# Designing a minibinder against a helix-turn-helix protein

The target was a helix-turn-helix domain-containing protein from Bacteroidales.

Target sequence: MNIINQVKITKSNSLGSDNVVENIHTDQDIEKLNKLYDNITTYLHKKKPYCDPDFTISQLSEAIDSNITYISKAIKLNKDVNFNIFINSYRIDMVKEMLNNDYQNKYTMRYIYTSSGFRHQSTFNKVFKQISGVTPSEYIKKLELDRHKGEKAALD

Starting minibinder: MTVADLKEMIKDDKNLIEILKEKIAATKALIAELKGKGKNSAKAKQRYAELQQGLKNAEENLAKLKKRLKKNKAAVAAGKGPPPDEDD

Predicted structure:
């Protein structure tokens, strides 16, 4: 039996340990990440920092007294996405709320998406379709049809 | 931003413009109805003005997208990548 065969046996026995050290692997670490995730979502709800197109994970880390690596892991564990996709979901939810409540068509589409933290229409349209499954105009069309049906039913 | 991306955005903006035109027509009809009944139309007139401004803004944005599409098609034909994104 050569030294190489002994190294393979030892390496095989230690595979689980090496992976555990490089990643979050304890129940205590998972609990800390879930508590951090709750703090993140509470902060986002209260302060709506995602409305700033330049909002960064560094700013989030300062705001909730944590670090970038831990925040990224908390988001990945809970939503299986990176920070940018996670924040964009909040922005799209705000766009939808503004559209749903704009019965009088008071706001332009540009005002709505810039107020929600999108600087460029190209990014907004891509992200909206990615998250919603439909384009912004398709979403608005469905809203107008539903409002029409509700108004017609009320008159009958 | 690719040529395909721009084409999709242009189609979507055209749909939005048609929605705005439909709302403008409906609001104009409402104003005429209120005037015919001797009722206050000031709120409807304000909404009409806001919709007209919204349409103007959407038409200007569509024109910008069409200009960018023309530039990106020219860049692709010359063997270059799409130009960088510009301000909205």
């Amino acid at each position: 039996m050569n030294i190489i065969n002994q190294v393979k046996i030892t390496k095989s026995n230690s595979l689980g340990s090496d992976n555990v050290v490089e990643n979050i692997h304890t129940d205590q670490d998972i609990e800390k990440l879930n508590k951090l995730y709750d703090n993140i979502t509470t902060y986002l709800h209260k302060k709506k920092p995602y409305c700033d197109p330049d909002f960064t994970i560094s700013q989030l880390s300062e705001a909730i007294d944590s670090n970038i690596t831990y925040i990224s892991k908390a988001i990945k564990l809970n939503k299986d996405v990176n920070f940018n996709i996670f924040i964009n979901s909040y922005r799209i939810d705000m766009v939808k709320e503004m559209l749903n409540n704009d019965y009088q068509n008071k706001y332009t589409m540009r005002y709505i998406y810039t107020s929600s933290g999108f600087r460029h229409q190209s990014t907004f349209n891509k992200v909206f379709k990615q998250i919603s499954g439909v384009t912004p105009s398709e979403y608005i069309k469905k809203l107008e049809l539903d409002r029409h049906k509700g108004e017609k039913a009320a008159l009958d | 931003m690719t040529v395909a991306d721009l084409k999709e955005m242009i189609k979507d903006d055209k749909n939005l413009i048609e929605i705005l035109k439909e709302k403008i027509a409906a609001t104009k009809a409402l104003i005429a109805e209120l005037k015919g009944k001797g009722k206050n139309s000031a709120k409807a007139k304000q909404r009409y003005a806001e919709l007209q401004q919204g349409l103007k803004n959407a038409e200007e944005n569509l024109a910008k997208l069409k200009k960018r599409l023309k530039k990106n098609k020219a860049a692709v034909a010359a063997g270059k990548g799409p130009p960088p994104d510009e301000d909205d």

All structures and binding outcomes here were predicted by computer, and none was measured in the laboratory.

Design 1. The substitution Asn61Asp was made in helix 2 of the starting binder, which had no reliable placement on the target, so Asn61 had no assignable contacts. The new design was a far better predicted binder and became the best design so far. Asp61 lay against the target's Thr108 and Met109 and hydrogen-bonded to the Met109 backbone. A carboxylate is a good acceptor for a backbone NH, and this bond may have helped the binder settle into position.

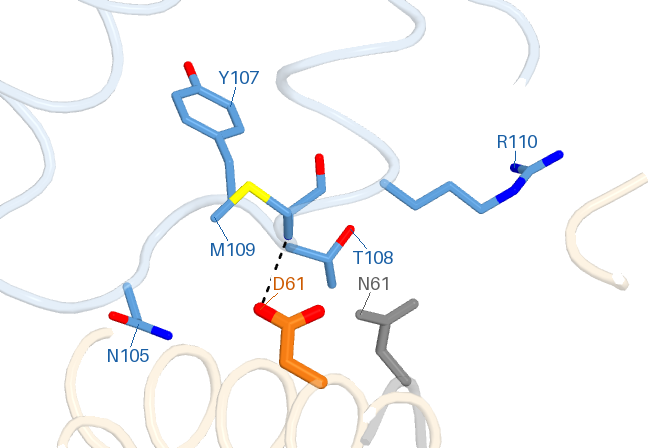
Asn61Asp is shown near target Thr108, Met109 and Arg110, with the old side chain in gray, the new one in orange and target residues in blue. Dashes in these pictures mark polar contacts in a single prediction; the discussion ignores those that don't recur across predictions.

Design 2. Leu16, in binder helix 1, rested against the target's Ser137. Leu16Gln was predicted to destabilize the complex severely and was dropped. The binder could no longer be placed with confidence. Glutamine is close to leucine in size, but its amide needs hydrogen-bond partners, so it was probably costly to bury there.

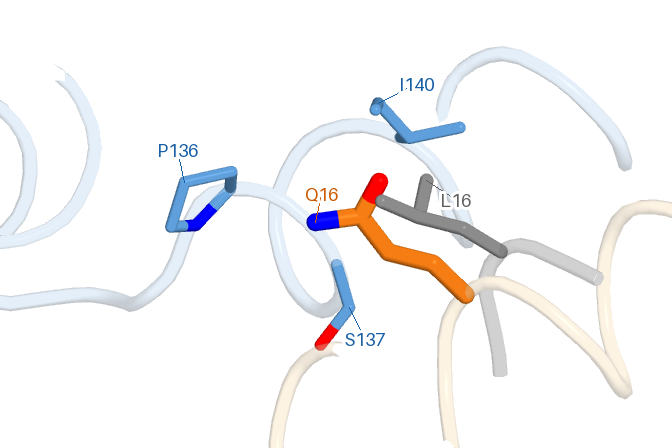
Leu16Gln is shown with target Pro136, Ser137 and Ile140.

Design 3. Ile19Phe changed a helix 1 residue that touched the target's Ile140 and Lys141. The result was a large predicted loss, and isoleucine stayed. No dependable binding arrangement emerged. Both side chains are hydrophobic, which suggests a problem of shape: the broad, rigid ring may not have fitted where isoleucine did.

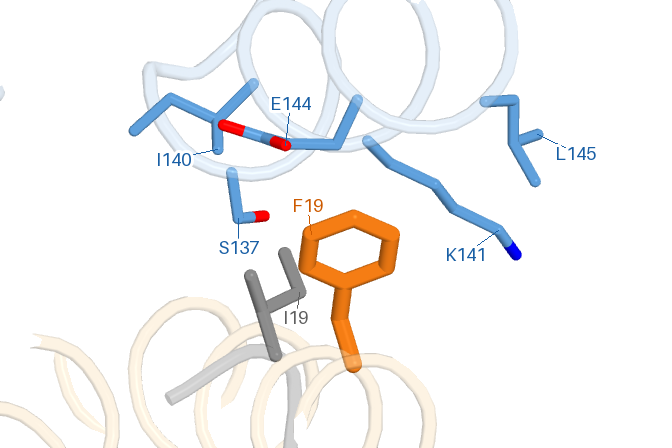
Ile19Phe is shown with target Ser137, Ile140, Lys141 and Glu144.

Design 4. In binder helix 2, Asn57 hydrogen-bonded to the backbone of the target's Asn105 and Lys106 and lay against Thr108. Asn57Asp was predicted to be very harmful and was not kept. The binder's position became uncertain. Asparagine can donate hydrogen bonds to backbone carbonyls, whereas charged aspartate can only accept them, so this target loop may have needed a donor.

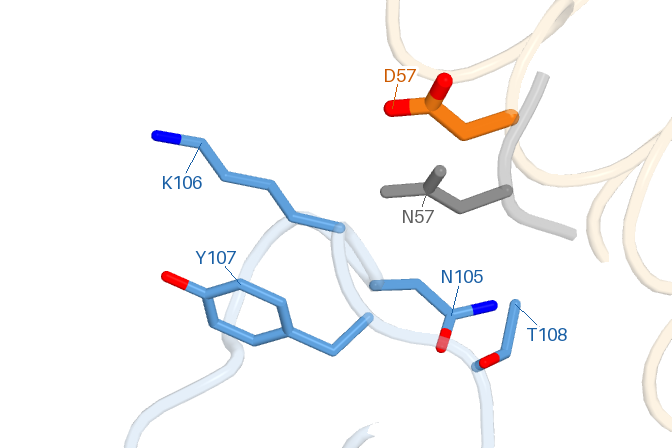
Asn57Asp is shown with target residues Asn105 to Thr108.

Design 5. Gly54Asn added a side chain in helix 2, where the binder just grazed the target's Gln104 and Asn105. This design was a poorer predicted binder than the best design so far and was set aside. It had no well-defined position on the target. Glycine may have left room for the target loop that asparagine took away.

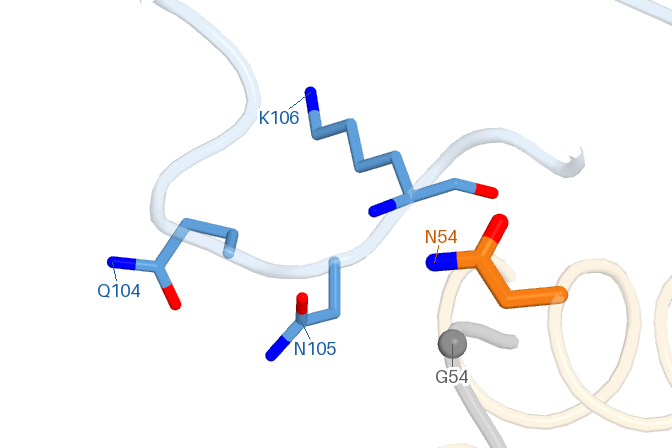
Gly54Asn is shown with target Gln104, Asn105 and Lys106.

Design 6. Glu50, also in helix 2, made only glancing contact with the target's Gln104. Glu50Ile was predicted to strengthen binding, and it joined Asp61 in the best design so far. Ile50 packed against Gln104, probably because a nonpolar side chain suited the hydrocarbon part of glutamine better than a charged one did. The predicted gain came even though binder Asp5 lost its salt bridge to target Lys126 and binder Asp88 lost a backbone hydrogen bond to target Arg110.

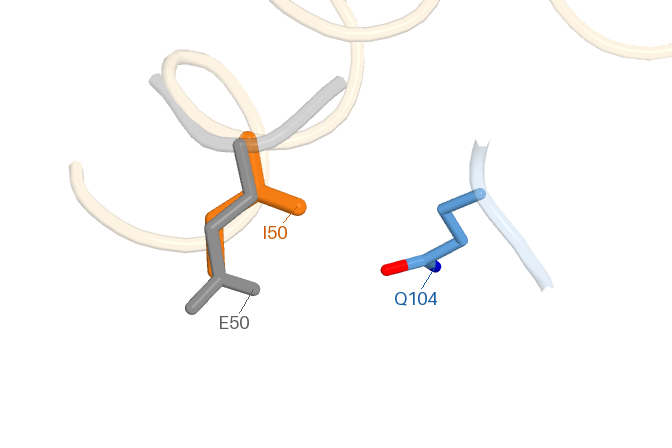
Glu50Ile is shown with target Gln104.

Design 7. Leu16Gln was tested in the binder carrying Asp61 and Ile50, where Leu16 still touched the target's Ser137. A large predicted loss followed, and leucine was retained. As in design 2, the binder had no reliable placement, so the improvement in helix 2 apparently could not offset a polar group at this helix 1 position.

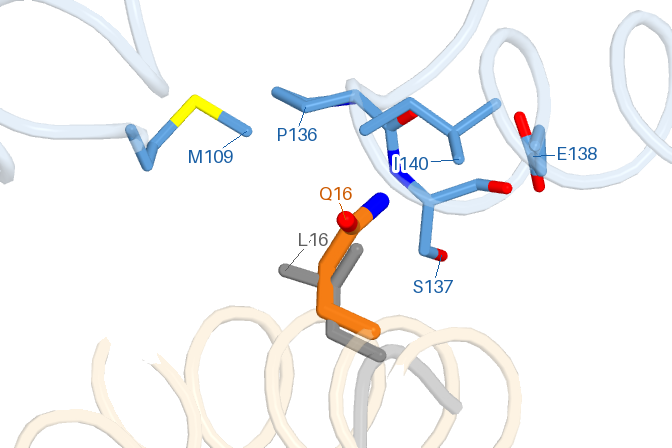
Leu16Gln is shown with target Met109, Pro136, Ser137 and Ile140.

Design 8. Leu20Arg replaced a helix 1 residue that only brushed the target's Asn105. It was predicted to stabilize the complex greatly and was carried forward with Asp61 and Ile50. Arg20 formed a salt bridge with target Glu144, and the binder shifted. Its Asp5 regained the salt bridge to target Lys126, and its Met9 met target Gln121. Binder Glu8 stopped packing against target Lys129, while binder Lys23 gave up both a hydrogen bond to target Asn105 and an unfavorable closeness to target Arg147. The long, positive arginine probably helped by reaching an acidic partner that leucine could not use, though the repositioning may have contributed too.

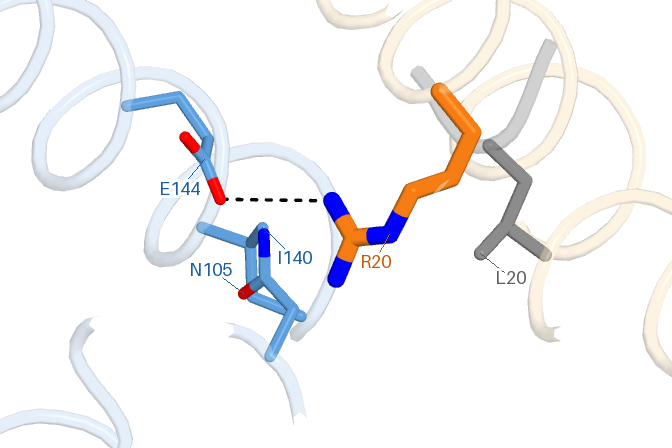
Leu20Arg is shown with target Asn105, Ile140 and Glu144.

Design 9. With the binder in its new position, Ile19 lay against the target's Ser137 and Lys141. Ile19Phe was predicted to weaken binding sharply and was discarded. Again the binder could not be confidently placed. The same result from two starting arrangements supported the idea that this site had little room for a ring.

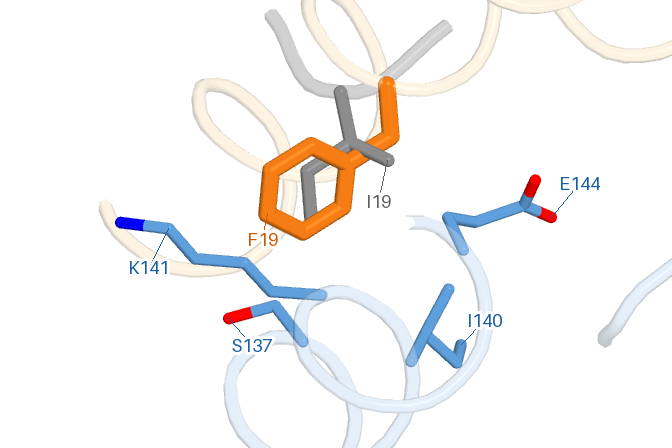
Ile19Phe is shown with target Ser137, Ile140, Lys141 and Glu144.

Design 10. Leu16 now contacted both Ser137 and Ile140 of the target, and the substitution was Leu16Gln. This gave a much poorer predicted binder, leaving design 8 as the best design so far. No trustworthy arrangement was found, even with Arg20 present. The contact with Ile140 added to the case that position 16 served as a hydrophobic anchor.

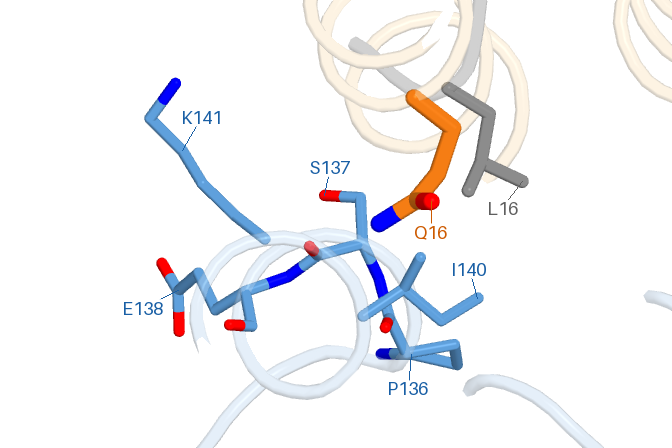
Leu16Gln is shown with target Pro136, Ser137, Ile140 and Lys141.

Design 11. Asn57Asp was made in the best design so far, where Asn57 hydrogen-bonded to the backbone of the target's Gln104. The substitution was predicted to be very harmful and was rejected. This time the binder kept a defined position, but Asp57 only skimmed target Gln104, Asn105 and Lys106. Binder Leu16 also lost contact with target Ser137, and binder Asp85 with target Arg110. As in design 4, removal of a hydrogen-bond donor was a likely cause.

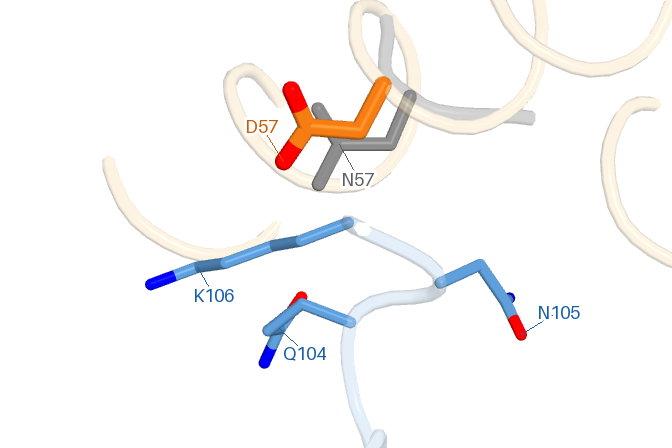
Asn57Asp is shown with target Gln104, Asn105 and Lys106.

Design 12. Lys43Glu reversed the charge of a helix 2 residue that had no persistent contact with the target. It was predicted to be harmless but no real help, and it was not adopted. Glu43 found no steady partner either, which probably explained the indifference to charge. Elsewhere, binder Glu33 came near the similarly charged target Asp156, with no evident net cost.

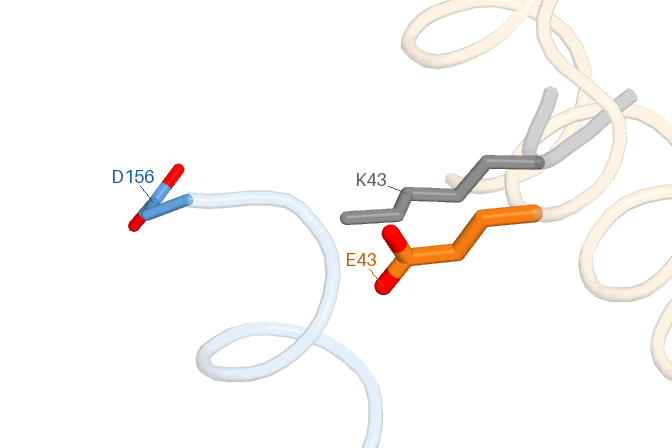
Lys43Glu is shown with target Asp156.

Design 13. Lys37, in binder helix 1, lightly touched Leu155 and Asp156 at the end of the target chain. Lys37Gly brought a large predicted loss, so lysine remained. The binder no longer had a clear placement, an effect that such faint contacts did not explain. Glycine may have loosened the helix, or the positive charge may have mattered near Asp156.

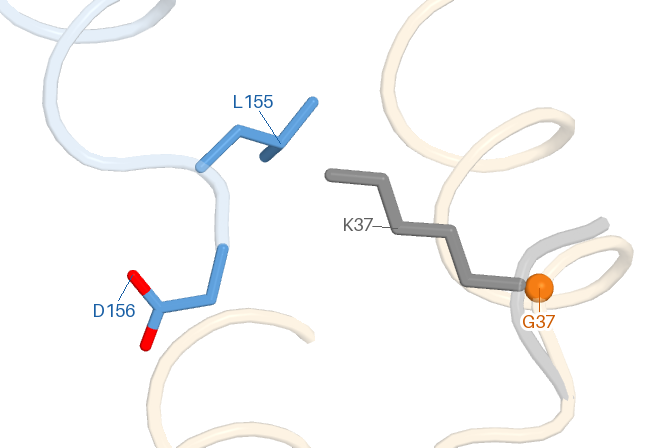
Lys37Gly is shown with target Leu155 and Asp156.

Design 14. In binder helix 2, Arg68 hydrogen-bonded to the target's Gln121 but also sat near the positive Arg110. Arg68Glu was predicted to destabilize the complex greatly and was dropped. Glu68 made no lasting target contact, even with Arg110, and the binder moved. Binder Asp12 gained packing against target Thr135, and binder Arg47 gained contacts with target Gln104. However, binder Leu16 left target Ser137, and binder Leu30 and Glu33 both left target Lys152. Arginine's reach and its bond to Gln121 apparently outweighed any repulsion.

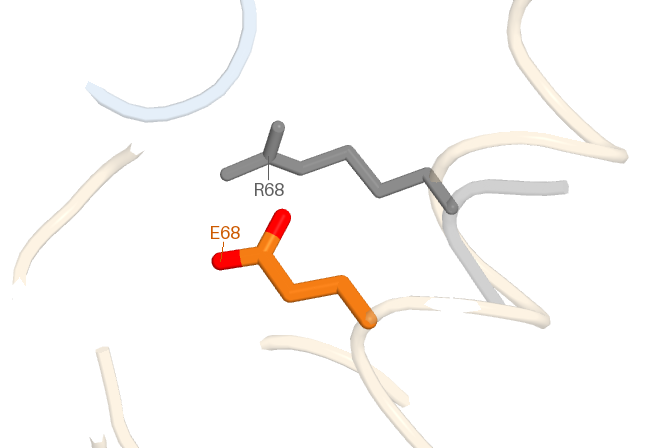
Arg68Glu is shown with no target residue close enough to be drawn.

Design 15. Asp12, in binder helix 1, hydrogen-bonded to the target's Thr135 and Ser137, including the Ser137 backbone, and also packed against that serine. With Asp12Leu, predicted binding weakened drastically, and aspartate was kept. The binder's placement became unreliable. Asp12 sat at the start of a target helix, where exposed NH groups and hydroxyls suit a carboxylate, and leucine presumably left these donors unsatisfied.

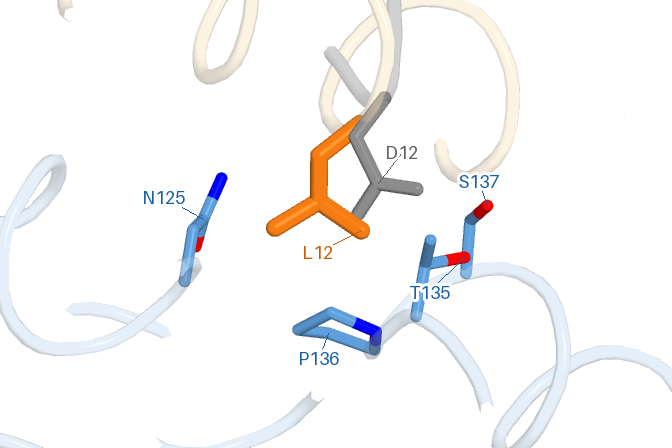
Asp12Leu is shown with target Asn125, Thr135, Pro136 and Ser137.

The best design overall was design 8, which combined Asn61Asp, Glu50Ile and Leu20Arg. It was a far better predicted binder than the starting design, with a confidently modelled interface.

Final minibinder: MTVADLKEMIKDDKNLIEIRKEKIAATKALIAELKGKGKNSAKAKQRYAILQQGLKNAEEDLAKLKKRLKKNKAAVAAGKGPPPDEDD

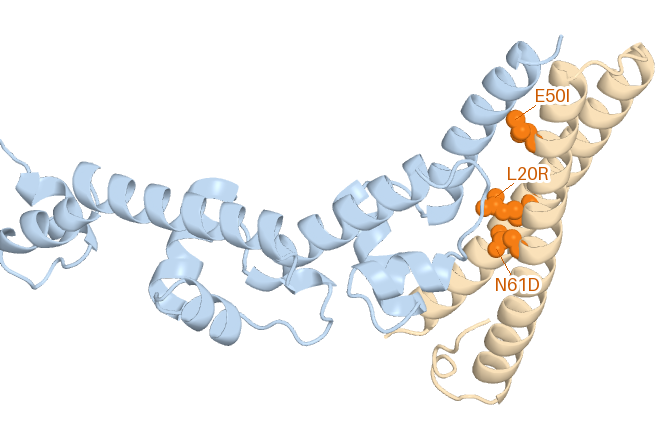
The whole final complex is shown with the target in pale blue, the binder in pale orange and the side chains that differ from the start as orange spheres.

The predictions favored a binder whose helix 1 followed the target surface from Thr135 to Glu144. This called for a hydrogen-bond acceptor at binder position 12, hydrophobic but non-aromatic side chains at 16 and 19, and a long positive side chain at 20 to meet target Glu144. In the final model, binder Asp5, Glu8, Lys23 and Glu33 extended the charge pairing to target Lys126, Lys129, Glu144 and Glu151, and Lys152, respectively, although these positions were never varied.

In binder helix 2, the predictions favored hydrogen-bond donors: asparagine at 57 for the target backbone around Gln104, and arginine at 68 for target Gln121. Asp61 and Ile50 were each predicted to be helpful when introduced, but neither was among the final interface contacts, so their continuing role was uncertain. Position 43 tolerated either charge. The substitutions to avoid, on these predictions, were leucine at 12, glutamine at 16, phenylalanine at 19, glycine at 37, acidic residues at 57 or 68 and, less severely, asparagine in place of Gly54.